Researcher: A phenylalanine on a strand, near a helix rich in lysine and arginine, marks this site on the ribosome maturation protein SDO1/SBDS C-terminal domain-containing protein of Rotaria sordida.

The target is: MRVQVTTPAKDVRKLKEEMNKLSIPLHTDNEEFLNSSMQLICSIDSRVFQELNTLLCSETRGQGQLELLSFRDVAEGDETLNDLHEEKIND

The starting minibinder is: SNFMTKEELRELLREARDSGEGRPLSNRQIFGLIEYAAEDDEVADKLAKLLDKFEKAGKGMTAEQYEELEKMLDATPEEILEALEKIAKQ

Modeller: Every structure and binding outcome here is a computer prediction, with nothing measured.

Researcher: Binder D41, in helix 3, forms a salt bridge with target K14. What does D41F do?

Modeller: It is predicted to bind worse than the start, with no reliable placement on the target. Losing the charge pair may be the cost.

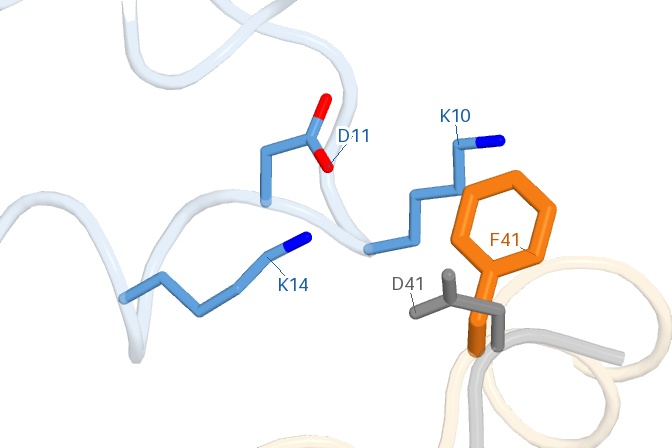
D41F is overlaid on the earlier pose near target K10, D11 and K14, with the old side chain gray, the new one orange and target residues blue. Dashes in these pictures mark polar contacts in a single prediction; some don't hold up in repeat predictions, and the text doesn't count them.

Researcher: Binder E35, in helix 2, rests against target R13 and hydrogen-bonds to it through the backbone. What about E35D?

Modeller: Predicted affinity is lower, and the pose is uncertain. The charge is unchanged, so reach or aspartate's weaker helix preference may matter.

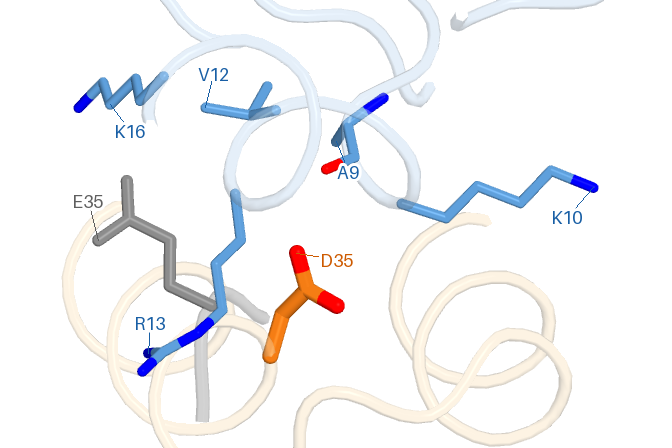
E35D is overlaid on the earlier pose near target V12, R13 and K16.

Researcher: And K49R, where the binder's lysine only grazes target S36?

Modeller: It is expected to hurt. No clear binding mode emerges, and so slight a contact doesn't explain why.

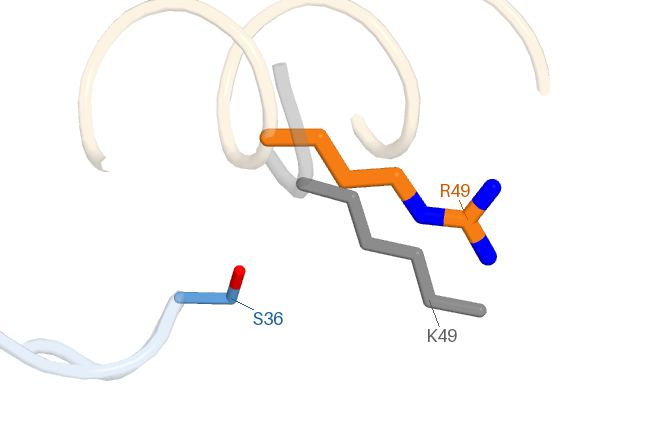
K49R is shown beside target S36.

Researcher: Binder F3, in a loop, lies against target K16 and E17. How does F3R fare?

Modeller: It is a poorer predicted binder, without a dependable pose. Added positive charge may be unwelcome near target R13 and K16.

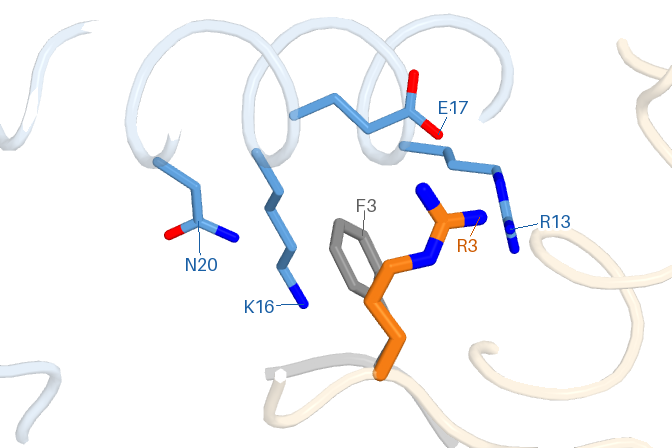
F3R is overlaid on the earlier pose near target R13, K16, E17 and N20.

Researcher: F3Q/K49M/L51I changes those two positions along with binder L51, which touches target F33. What happens?

Modeller: The design is predicted to bind worse and cannot be placed reliably. Altered hydrophobic packing could contribute, but no single substitution can be blamed.

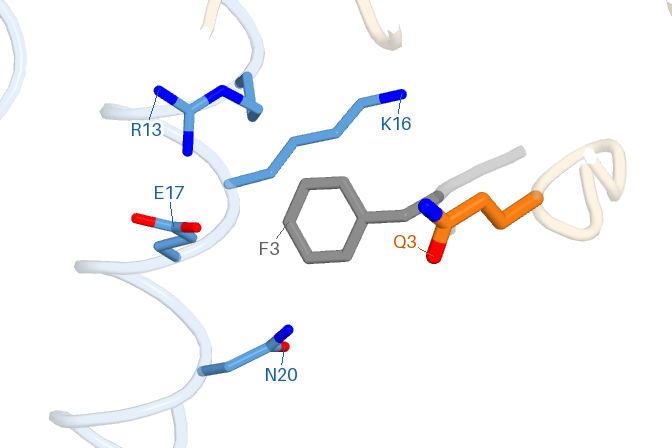
F3Q is shown near target R13, K16, E17 and N20.

Researcher: Take E35Q/D45Q/A48S. Binder E35 meets target R13, binder D45 meets target K10, and binder A48 brushes target A9, F33 and S36.

Modeller: Predicted affinity falls, leaving the arrangement unclear. Removing two acids facing a basic helix is a plausible cause, though the serine could also matter.

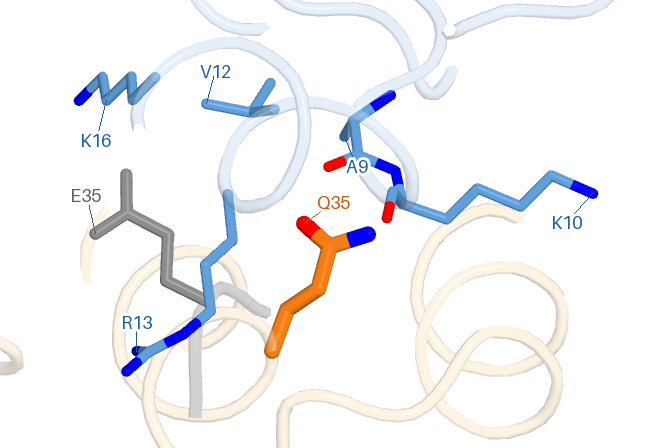
E35Q is overlaid on the earlier pose near target K10, R13 and K16.

Researcher: Binder A44 sits against target K10. What about A44Y?

Modeller: It is expected to hurt, and gives no trustworthy pose. Tyrosine may be too bulky there.

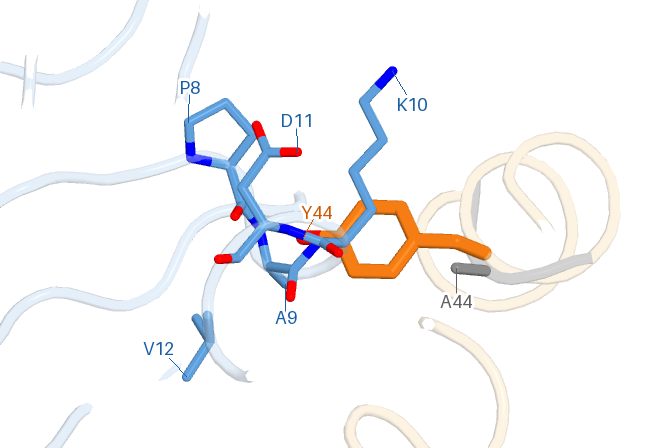
A44Y is overlaid on the earlier pose near target A9, K10 and D11.

Researcher: F3V/F31V/D45E revisits binder positions 3 and 45 and changes binder F31, which covers target E31, E32, F33 and M38. The result?

Modeller: Predicted affinity is about the same, so the start remains the current lead. Binder V3 touches target R13 and K16, binder V31 keeps only target M38, and binder E45 still meets target K10. Binder N27 gains target F33, while binder E35 approaches the like-charged target E31. Gains and losses may cancel.

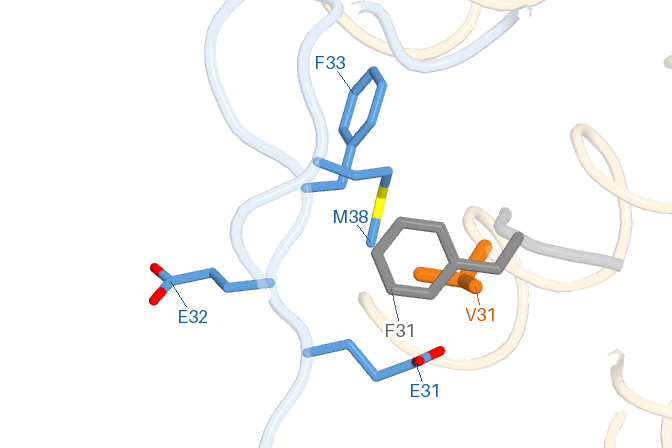
F31V is shown with target E31, E32, F33 and M38.

Researcher: What does L51A do, shortening the binder leucine that rests on target F33?

Modeller: It makes a poorer predicted binder with no settled pose. Alanine probably cannot reach the ring.

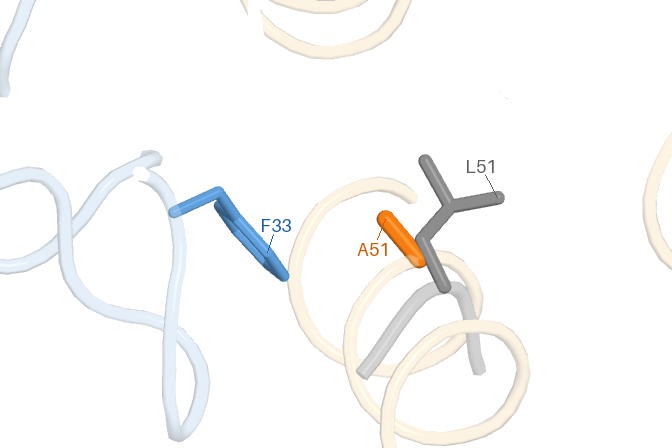
L51A is shown beside target F33.

Researcher: And F3E/A38Y/K49N? Besides the contacts of binder F3 and K49, this involves the binder's loop residue A38, against target R13.

Modeller: It is predicted to bind worse. Its placement is unresolved, and the three effects cannot be separated.

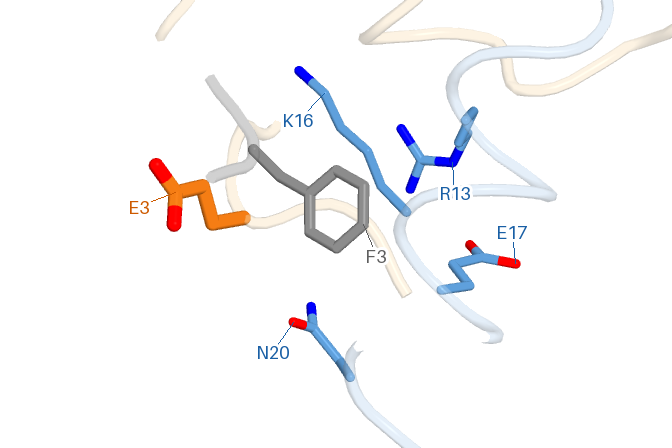
F3E is overlaid on the earlier pose near target R13, K16 and E17.

Researcher: Binder D52 touches target F33, N35 and S36, hydrogen-bonding to the backbone of the latter two. How about D52E?

Modeller: Predicted affinity is lower, with no convincing pose. An extra methylene may push the carboxylate out of register with that loop.

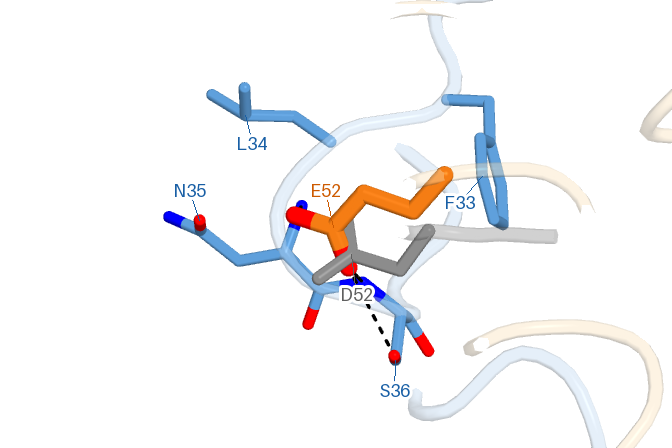
D52E is shown with target F33, L34, N35 and S36.

Researcher: What of K49P, at the binder position skimming target S36?

Modeller: It is expected to hurt, and the docking is uncertain. Proline likely disturbs helix 3, though that cannot explain the result with arginine. The start is still the current lead.

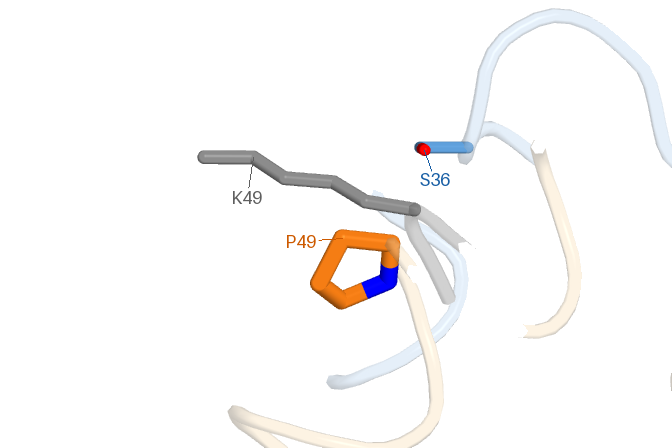
K49P is shown beside target S36.

Researcher: A48V enlarges the binder alanine that lightly contacts target A9, F33 and S36. What follows?

Modeller: It is predicted to bind better and becomes the current lead. Valine nestles against target A9, K10, F33 and S36, probably filling spare room. The pose shifts: binder F31 trades target E32 and F33 for V12 and L40, while binder E35 gains target K16 and loses its backbone hydrogen bond to target R13.

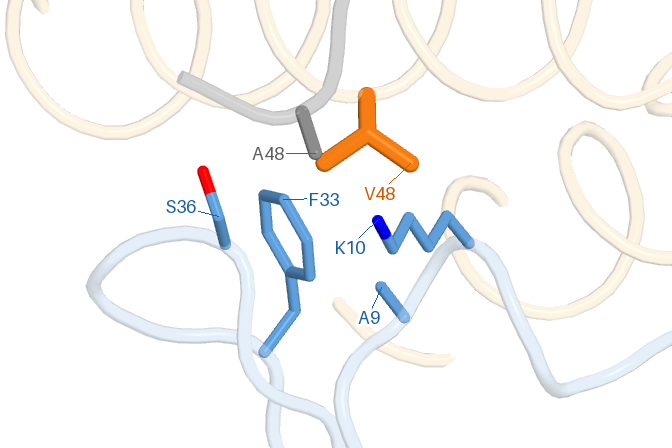
A48V is shown among target A9, K10, F33 and S36.

Researcher: On that lead, consider F3Q/D52E/K56F. Binder F3 now touches target V12, K16, M19 and L26, binder D52 retains its loop hydrogen bonds, and binder K56 grazes target N35.

Modeller: Predicted affinity is far lower, with no credible pose. D52E is unfavorable alone in the starting design, so it may contribute here.

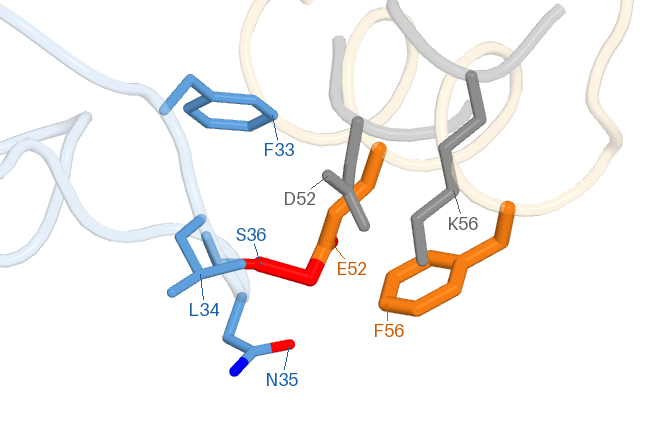
D52E and K56F are shown with target F33, N35 and S36.

Researcher: And V48M, replacing the binder valine lodged among target A9, K10, F33 and S36?

Modeller: It is a far poorer predicted binder and lacks a clear placement. The space seems to suit something larger than alanine but more compact than methionine.

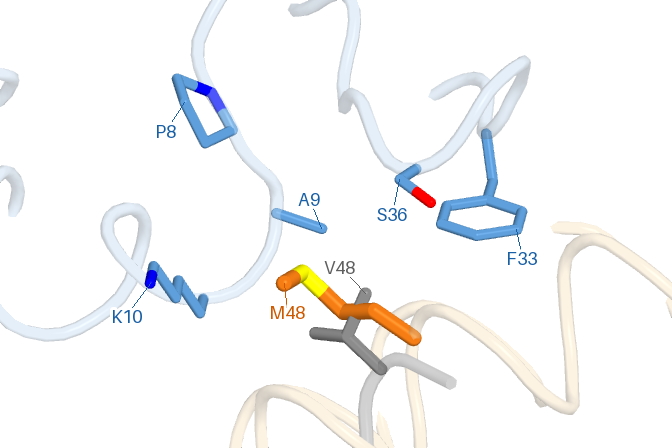
V48M is shown among target P8, A9, K10, F33 and S36.

Researcher: Binder Y36, in helix 2, makes a backbone hydrogen bond to target R13. What does Y36Q do?

Modeller: It is expected to help, and joins A48V in the current lead. The glutamine only brushes target R13 and K16, but binder E35 regains its backbone bond to target R13. The benefit may therefore come indirectly, from how the helix sits.

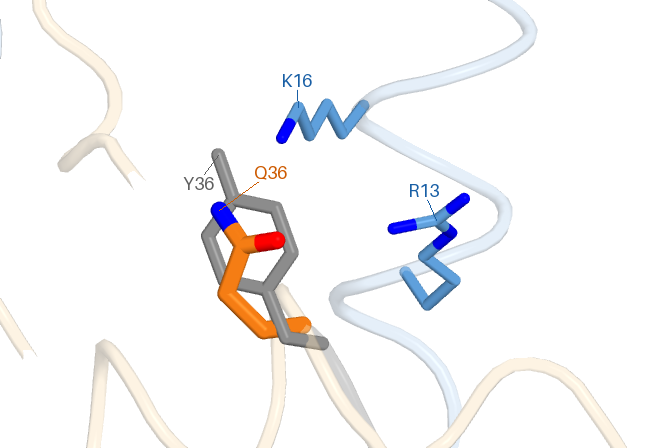
Y36Q is shown near target R13 and K16.

Researcher: What about F3L/F31L/I34L? In this lead, binder F3 touches target K16 and M19, binder F31 touches target V12, E31, M38 and L40, and binder I34 touches target A9, V12, F33 and M38.

Modeller: It is predicted to bind far better and becomes the current lead. Binder L3 meets target K16 and E17, binder L31 meets target E31, M38 and L40, and binder L34 meets target A9 and M38. Binder N2 now lies against target K16 and makes backbone hydrogen bonds to target K16 and N20, while binder K56 loses target N35. The leucines may let the N-terminus settle onto the target helix, but none can take individual credit.

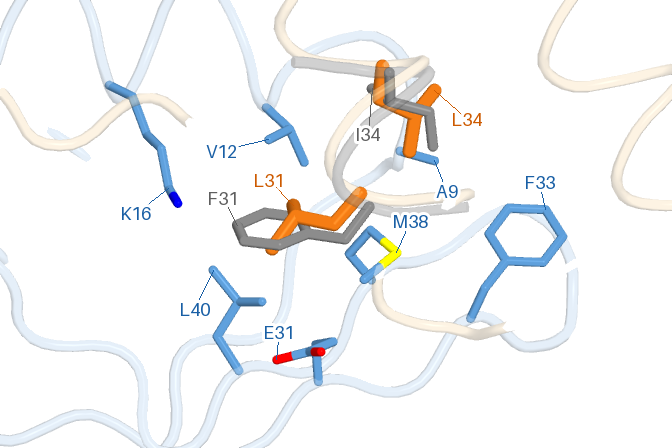
F31L and I34L are shown with target A9, V12, E31, F33, M38 and L40.

Researcher: Which design is best overall?

Modeller: The one carrying F3L/F31L/I34L/Y36Q/A48V, with far higher predicted affinity than the start and a confidently modelled interface.

Its sequence is: SNLMTKEELRELLREARDSGEGRPLSNRQILGLLEQAAEDDEVADKLVKLLDKFEKAGKGMTAEQYEELEKMLDATPEEILEALEKIAKQ

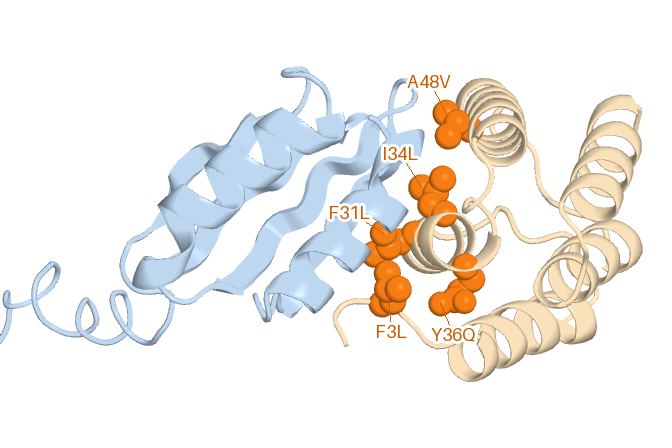
The final complex shows the target in pale blue and the binder in pale orange, with side chains that differ from the start as orange spheres.

Researcher: What does this target want from a binder?

Modeller: The predictions favor surrounding target F33, here with binder I30, L51, D52 and E55, and placing a compact valine at binder position 48 against target A9, K10 and S36. They favor leucines at binder positions 3, 31 and 34 as a set, the latter two covering target M38.

On the polar side, they favor binder D52 bonding to the target loop's backbone, binder E35 pairing with target K16, and glutamine over tyrosine at binder position 36. The best model also has binder S1 and N2 hydrogen-bonding to target N20.

They disfavor, in the binder, tyrosine at 44, methionine at 48, arginine at 3, phenylalanine at 41, trimming L51 and replacing K49 with arginine or proline. Even keeping the charge while changing side-chain length at 35 or 52 is expected to hurt.